Researcher: The target is a DNA primase/polymerase bifunctional N-terminal domain-containing protein.

Target sequence: MLYHISRTRCEVCGTYLGAAQAHGGSSRRYCSPACKQRAYRDRRAIPSELKTLHRWARADGKRPIQPSGLPASTTDPSTWSDYRDVQSGTGDGMGIMLGDGLACYDLDHCLGTDRLLELLGRVKEPVIWSEISMSGDGLHIFVRSTAPSYKRGGVEYYSHGRFIRMTGRRYRI

Starting nanobody: QVQLQESGGGLVQPGGSLRLSCAASGSLSDDAVLGWYRQPPGKQREWVATILYDGSTSYADSVKGRFAISRDNAKNTVYLQMNDLKPEDTAVYYCNAVRGRSQSWGQGTQVTVSS

Predicted complex (target, then binder):
Amino acid sequence: MLYHISRTRCEVCGTYLGAAQAHGGSSRRYCSPACKQRAYRDRRAIPSELKTLHRWARADGKRPIQPSGLPASTTDPSTWSDYRDVQSGTGDGMGIMLGDGLACYDLDHCLGTDRLLELLGRVKEPVIWSEISMSGDGLHIFVRSTAPSYKRGGVEYYSHGRFIRMTGRRYRI
Amino acid sequence: QVQLQESGGGLVQPGGSLRLSCAASGSLSDDAVLGWYRQPPGKQREWVATILYDGSTSYADSVKGRFAISRDNAKNTVYLQMNDLKPEDTAVYYCNAVRGRSQSWGQGTQVTVSS
């Protein structure tokens, strides 16, 4: 079995893509035009103030890589890419390098819990973008801040030296 | 202020299937995050599945491939199709809607998987 045919589920809805579908010219990422359109719409929702940064990388899970497959370093900007250059390439997704006023709260296992409102209440900075994490029950909340990173009381907050795998699954605050 | 009401729970044998429904009072917000959670006997409530306004879904590892979340916006209803049920799926199942700093829970529906 070839690697390019190992993609078995729609990136949007999780529907099985199986051998029932043939598609000329490229590997399938979506089960339908509707799911393809949703993926494009979600990526367009990402604010331009993030898209214009030279802080992007492809992702292999949560590990940053260049579109070529070479490693990307959270501390070496020469390994980072522009947003347009990470829309394809090696890996299974993309993400962004924190720093220079771009910070992120990483709130694990918060959706559907009694602590959700308390945790959201701790986010005082201007919010740039927020999204549901890969787990489906956590949040990445990007903020404008230069405050030092910390990990306390169930809150992880990073402001530099960190790659955040993004999902594009917008969570409106 | 959305009110949620689950239905469709019951007693089922291992390997069986159930479909849970969650009806919302009034229109669900276009940007609400909808989900199913469950509370097994003697344990804390745990996440099961999430569906967004755009149809994208996520599942807990323990239910992937067996459960499917869906929504019908015209009926203001969220569903959880549960297949290949196992005794460890026994729990009270809750529907949840989250938007911004607001969330709503249903009253819960009991699912019991027992021979």

The structures and binding effects discussed here are all computed predictions, not measurements.

Researcher: Take the starting nanobody as the first parent, numbered sequentially along its chain. What is the expected affinity change for the mutant with R to L at position 101 and S to R at position 102, both in CDR3?

Modeller: A decrease, so the parent stays. In the parent, the binder's R101 side chain hydrogen-bonds to the backbone of the target's L120, on a helix, and also lies against that residue. S102 has no steady contact. The mutant's interface can't be placed reliably. Leucine could still offer a greasy surface but can't hydrogen-bond, which may be part of the problem; the new R102 clouds the picture.

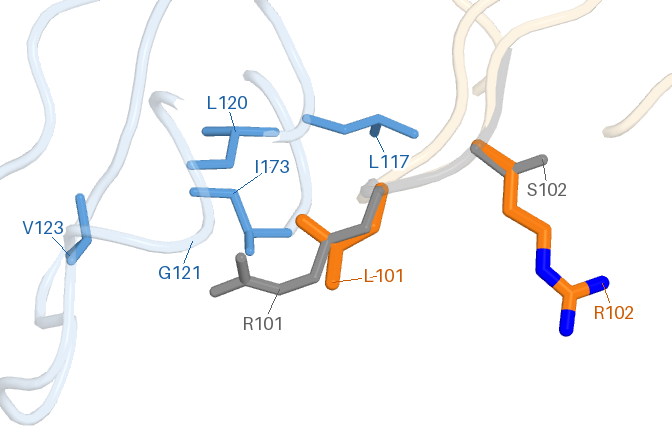
R to L at position 101 and S to R at position 102, with target residues L117, L120, G121, V123 and I173; the old side chain is gray, the new one orange and the target's residues blue. Only one of the repeated predictions is pictured each time, with dashes for its possible hydrogen bonds; only those that persist from model to model count as bonds in the text.

Researcher: Does L to D at position 52, in CDR2, enhance binding to the target?

Modeller: No, binding is predicted to be about the same, and the parent stays. The binder's L52 packs against the target's I132, on a strand, and R169, in a loop. D52 gives up that greasy contact for a salt bridge with R169. One plausibly offsets the other, since an acid suits an arginine but not an isoleucine.

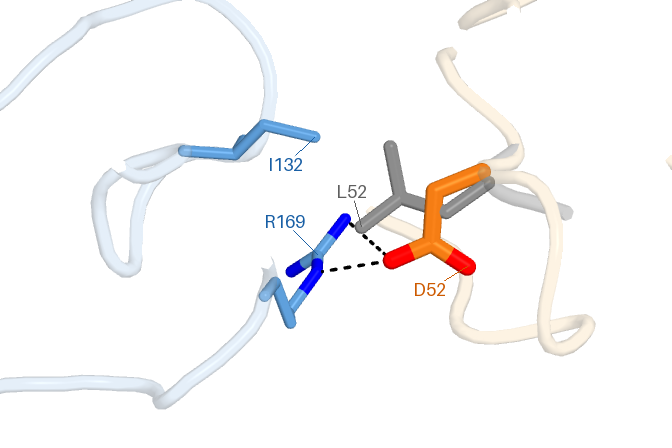
L to D at position 52, with target residues I132 and R169.

Researcher: Assess whether Y to F at position 53 and G to D at position 100 damage binding together.

Modeller: They do; predicted binding suffers, and the parent is kept. Y53, in CDR2, only grazes the target's R170. G100, in CDR3, matters more on paper: its backbone hydrogen-bonds to Y171 and pairs with the backbone of R172. The mutant has no dependable pose. A side chain where glycine had none may crowd that close backbone contact, though the pair doesn't separate the two changes.

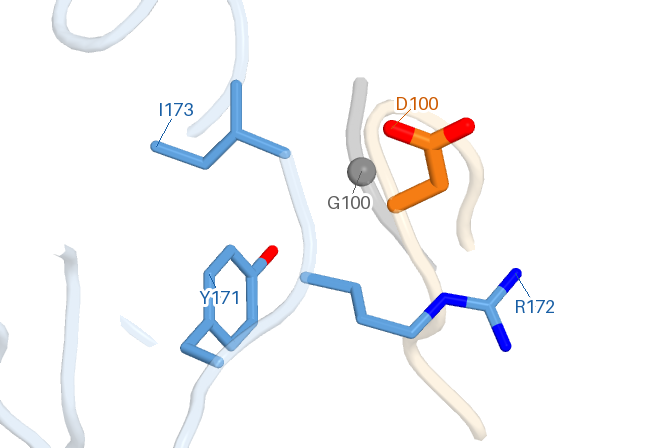
G to D at position 100, with target residues Y171, R172 and I173.

Researcher: How would R to I at position 101, on its own, change the binder's engagement with the target?

Modeller: It is predicted to weaken engagement, so the parent is unchanged. This isolates position 101: the hydrogen bond from the arginine side chain to the backbone of the target's L120 has no possible replacement from isoleucine. That loss is a likely reason, although the mutant's own contacts can't be read with confidence.

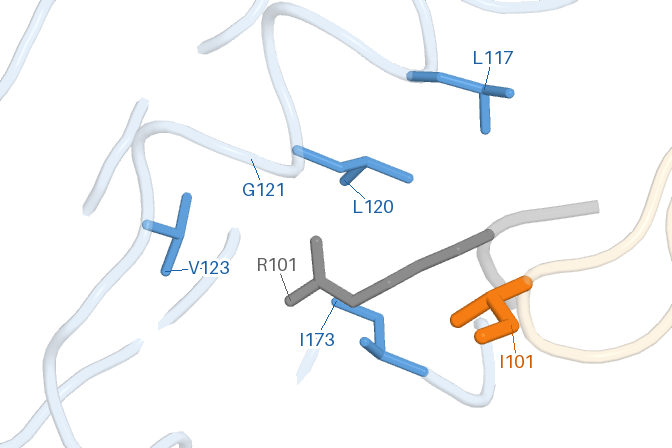
R to I at position 101, with target residues L117, L120, G121, V123 and I173.

Researcher: Say what V to D at position 33 and S to T at position 56 do to the interaction.

Modeller: They are predicted to loosen it, and the parent stays. The binder's V33, in CDR1, packs against the target's I132 and Y171, while S56, in CDR2, just brushes R169. The model settles on no clear arrangement for the mutant. A charged aspartate is a poor match for the greasy I132, so V33 is the likelier culprit, but the changes weren't separated.

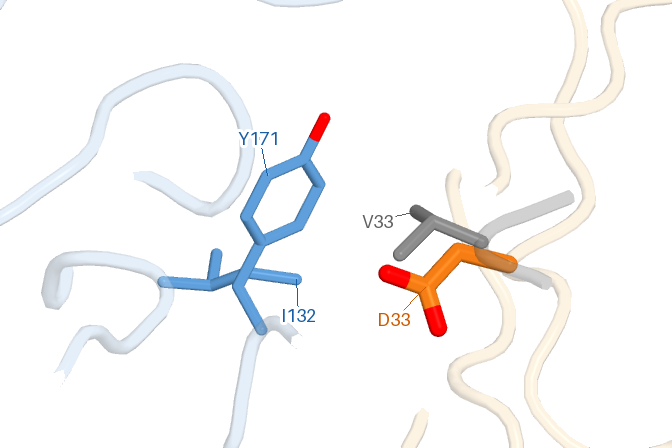
V to D at position 33, with target residues I132 and Y171.

Researcher: Will the target be bound less tightly after Y to E at position 53 and D to N at position 54?

Modeller: Yes, less tightly, by prediction; the parent holds. In the parent, Y53 has slight contact with the target's R170 and D54 has none that lasts. The new side chains can't be placed with confidence. An acid near arginine might look attractive, so these contacts don't explain the drop.

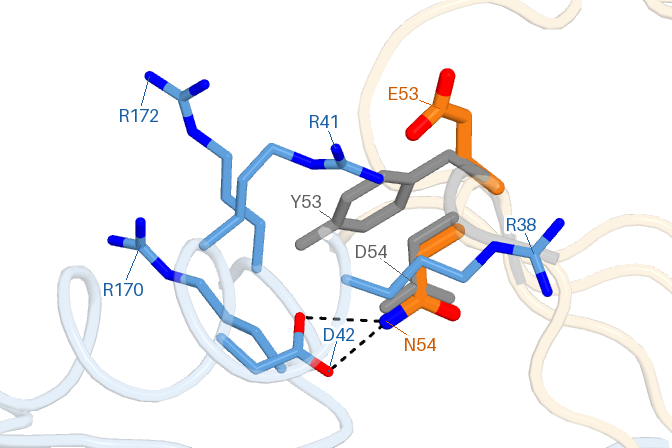
Y to E at position 53 and D to N at position 54, with target residues R38, R41, D42, R170 and R172.

Researcher: What is the expected affinity change for D to G at position 54 with R to S at position 101?

Modeller: A decrease, leaving the parent in place. D54 makes no steady contact there, whereas R101 holds the backbone of the target's L120. Serine is polar but much shorter, so it may not reach. The mutant's pose is too uncertain to check, and D54G could contribute.

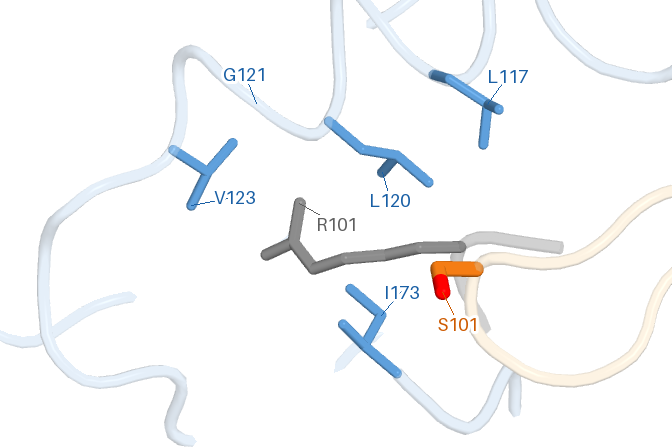
R to S at position 101, with target residues L117, L120, G121, V123 and I173.

Researcher: Does the mutant with D to E at position 54 and R to I at position 101 enhance binding?

Modeller: No, it is predicted to reduce binding, and the parent stays. R to I at position 101 already does so alone, again plausibly by removing the hydrogen bond to L120's backbone. Keeping an acid at position 54 doesn't rescue it. No reliable pose shows what E54 does.

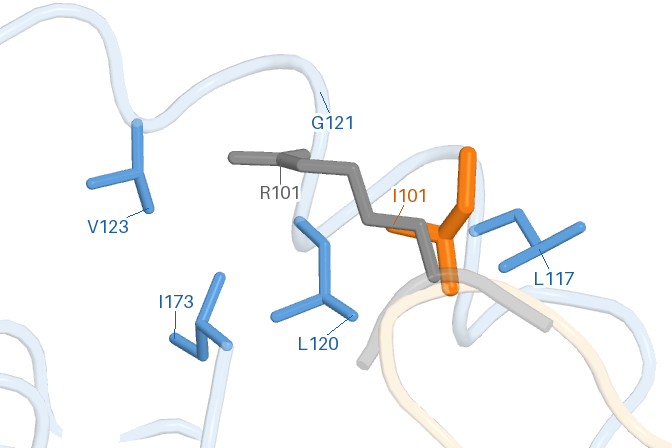
R to I at position 101, with target residues L117, L120, G121, V123 and I173.

Researcher: Assess whether Y to E at position 53 and D to K at position 54 damage binding.

Modeller: They do; predicted binding suffers, and the parent is retained. Neither original residue has more than a light touch on the target, and the mutant's placement is unclear. K54 puts a positive charge near a target surface rich in arginines, which may repel it. E53 changes at the same time, so the blame can't be assigned.

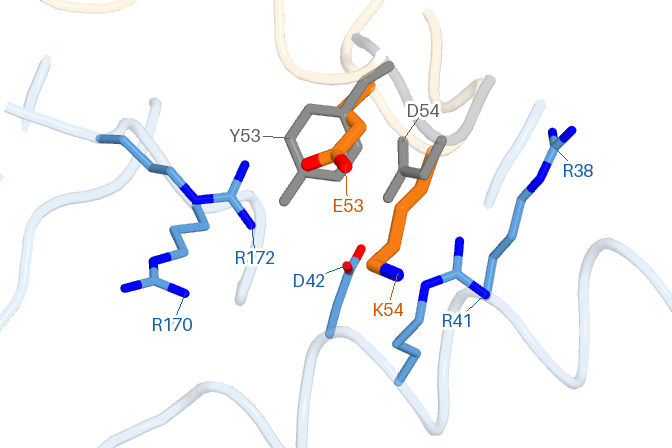
Y to E at position 53 and D to K at position 54, with target residues R38, R41, D42, R170 and R172.

Researcher: How would G to Q at position 55 and R to N at position 101 change engagement?

Modeller: They are predicted to weaken it, so the parent remains. G55, in CDR2, has no steady target contact; R101 has its hydrogen bond and packing at L120. Asparagine can hydrogen-bond but is shorter than arginine, so reach may again be lacking. The pose is unresolved, and Q55 may play a part.

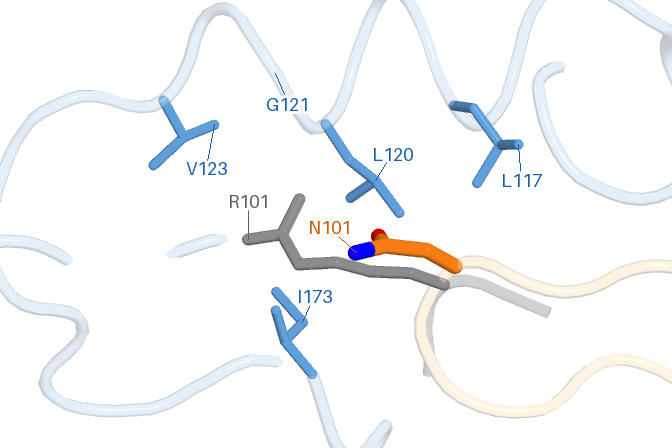
R to N at position 101, with target residues L117, L120, G121, V123 and I173.

Researcher: Say what T to L at position 50 and N to Y at position 96 do to the interaction.

Modeller: They are predicted to tighten it, and this mutant becomes the new parent. T50, in CDR2, only skims the target's G136, and N96, in CDR3, only skims G112. L50 now packs on the loop residue L111, a greasy match, and the Y96 side chain hydrogen-bonds to L111's backbone. Y37 loses its own hydrogen bond there, so the gain is partly an exchange. The two changes share the credit.

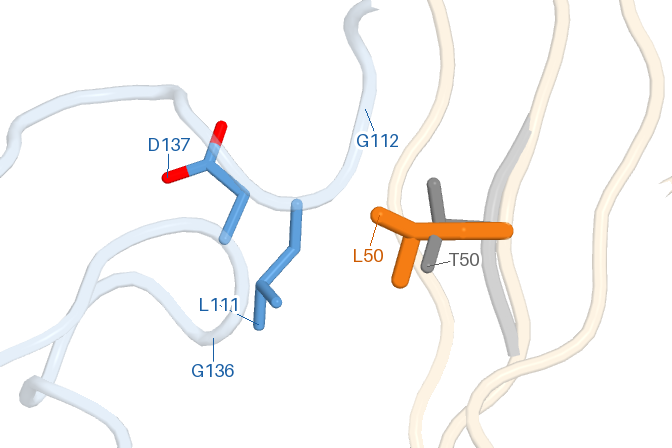
T to L at position 50, with target residues L111, G112, G136 and D137.

Researcher: Will the target be bound less tightly after Y to L at position 53?

Modeller: Yes, less tightly, by prediction, and the parent stays. In this parent, Y53 packs on the target's R38 and its side chain hydrogen-bonds to the backbone of R170. L53 keeps no steady contact. Leucine has neither the hydroxyl nor the aromatic ring, a simple likely reason, and here the change stands alone.

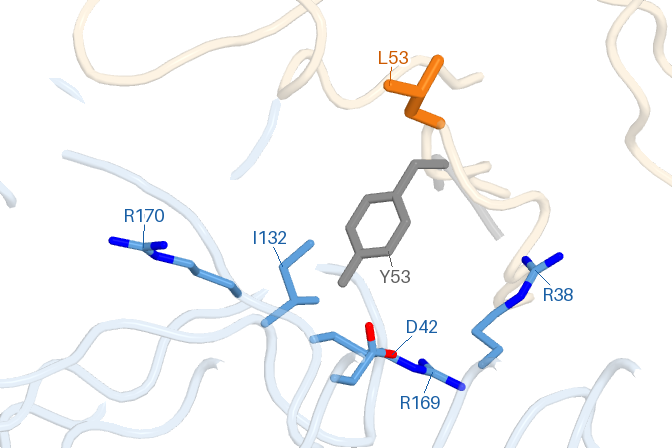
Y to L at position 53, with target residues R38, D42, I132, R169 and R170.

Researcher: What is the expected affinity change for S to T at position 58 and G to Y at position 100?

Modeller: A decrease; the parent is kept. Yet contacts are gained: T58, in CDR2, hydrogen-bonds to the backbone of the target's S135 and packs on S135 and G136, where S58 only grazed that loop. Y100 packs on R172 and I173 and keeps the backbone hydrogen bond to Y171, but loses the backbone pairing with R172. That loss may matter, but the contacts as a whole don't explain the result.

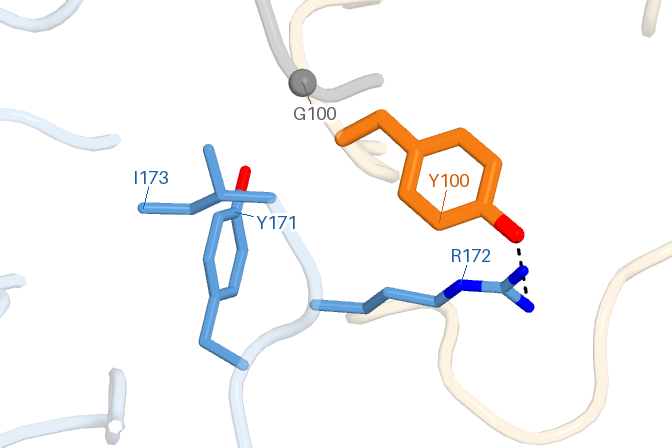
G to Y at position 100, with target residues Y171, R172 and I173.

Researcher: Does D to F at position 31, in CDR1, enhance binding?

Modeller: Yes, it is predicted to enhance binding, and it gives the new parent. D31 paired with the target's R172 in the starting design but barely meets it in this parent, so little is given up. F31 itself makes no steady contact. Instead the pose shifts: A32 packs on Y171, Y37 regains its hydrogen bond to L111's backbone, and D54 packs on R38. Why phenylalanine prompts this isn't clear from the contacts.

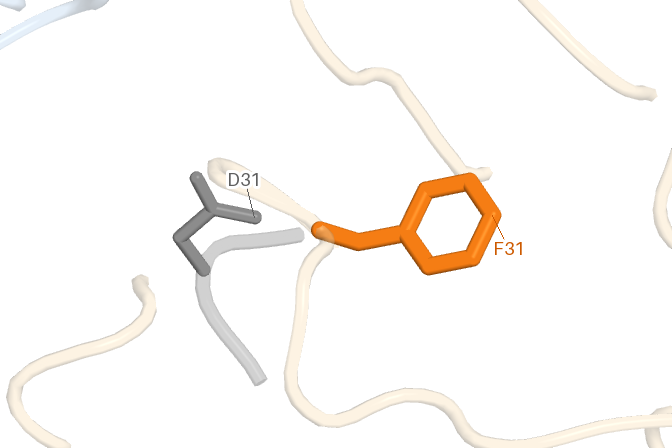
D to F at position 31; no target residue is close enough to be drawn.

Researcher: Assess whether A to V at position 32 and Y to M at position 53 damage binding.

Modeller: They do; predicted binding suffers badly, and the parent stays. A32 packs on the target's Y171, while Y53 packs on I132 and R169 and hydrogen-bonds to R170's backbone. Methionine can't supply the hydroxyl's hydrogen bond, a likely part of the loss. With no trustworthy pose, V32's share is unknown.

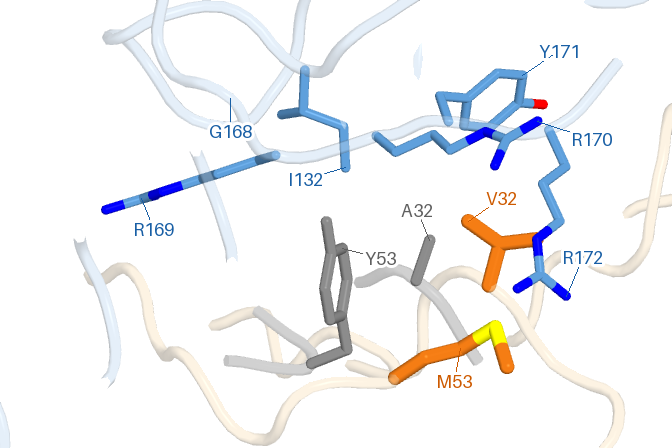
A to V at position 32 and Y to M at position 53, with target residues I132, G168, R169, R170, Y171 and R172.

Researcher: How would Y to Q at position 53 and D to Y at position 54 change engagement?

Modeller: They are predicted to weaken it greatly, so the parent holds. Q53 loses all steady contact, including the packing on I132 and R169. D54 has a salt bridge with R169, despite sitting near the like-charged D42; Y54 keeps to R38, through packing and a backbone hydrogen bond. Losing the acid's charge pairing, along with Y53's contacts, plausibly explains the fall, in unknown proportions.

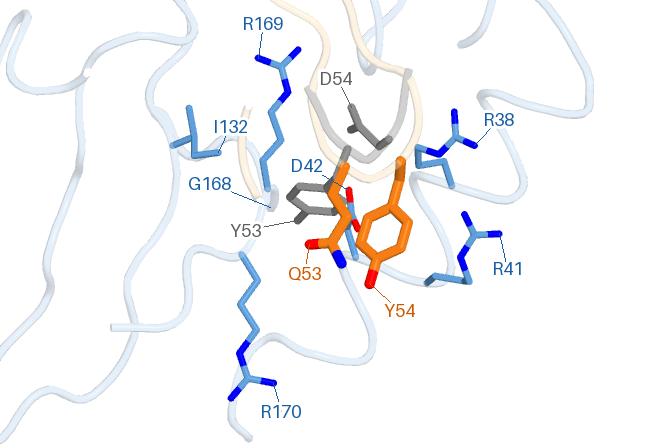
Y to Q at position 53 and D to Y at position 54, with target residues R38, R41, D42, I132, G168, R169 and R170.

Researcher: Say what L to D at position 52 and R to I at position 99 do to the interaction.

Modeller: They are predicted to tighten it, and this mutant becomes the parent. D52 trades packing on I132 and R169 for a salt bridge with R169. R99, in CDR3, barely touched Y171, and I99 has no steady contact. The pose shifts, and the binder's unchanged D30 gains salt bridges with R43 and R44, while A32, L50 and Y53 each lose a contact. More acid-to-arginine pairing is a plausible reason. L52D alone was neutral in the starting design, so either R99I or the altered background may matter.

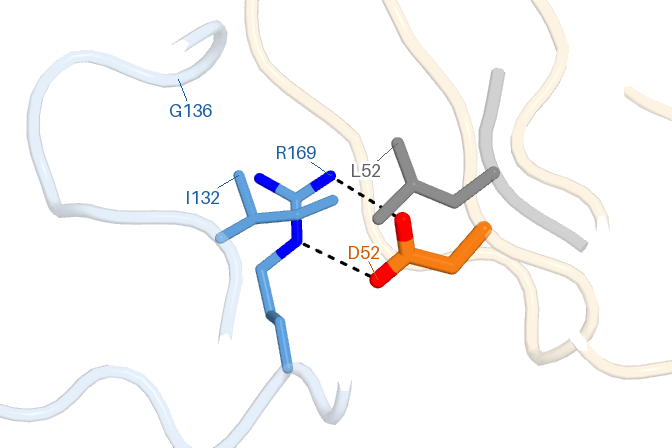
L to D at position 52, with target residues I132, G136 and R169.

Researcher: Which design is best overall?

Modeller: This last parent, predicted to bind far better than the starting nanobody. It carries D31F, T50L, L52D, N96Y and R99I.

Final design: QVQLQESGGGLVQPGGSLRLSCAASGSLSDFAVLGWYRQPPGKQREWVALIDYDGSTSYADSVKGRFAISRDNAKNTVYLQMNDLKPEDTAVYYCYAVIGRSQSWGQGTQVTVSS

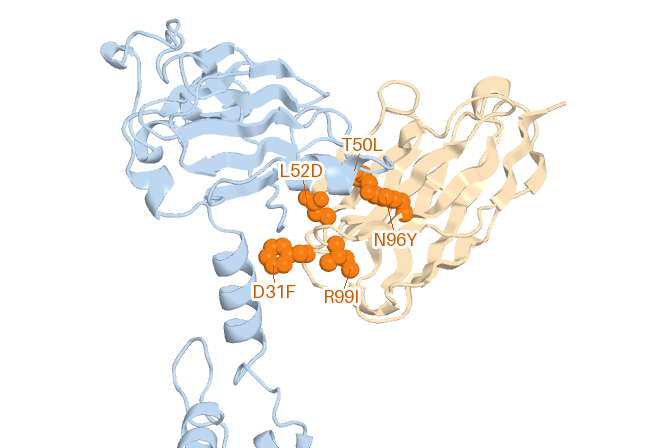
The whole final complex, with the target pale blue, the binder pale orange and the side chains that differ from the start as orange spheres.

Researcher: What does this target want from a binder?

Modeller: The predictions favor acids facing its arginines: D30 toward R43 and R44, and D52 toward R169. D52's benefit appears only alongside R99I in the later background. At position 31, phenylalanine is favored, and in the final model it packs among R43, R44, R170 and R172.

Near the target's L111 and G112, L50 and Y96 are favored as a pair, beside Y37, Q103 and W105, which were never varied. V33 suits I132 and Y171; aspartate there fared worse, though S56T came with it.

Keep arginine at position 101. Every replacement tried is predicted to hurt, and isoleucine does so alone. In the final model, R101 packs on L117, L120 and I173. Keep tyrosine at position 53 too: leucine alone is worse, and the other substitutes failed in company. Glycine at position 100 and aspartate at position 54 also look best left alone, more tentatively, since their replacements always came with another change.

What to avoid, then, is an acid against the greasy I132 and Y171 at position 33, a shorter or uncharged side chain at position 101, and any assumption that more contacts mean tighter binding: the mutant with T58 and Y100 gained several and was still predicted to be worse.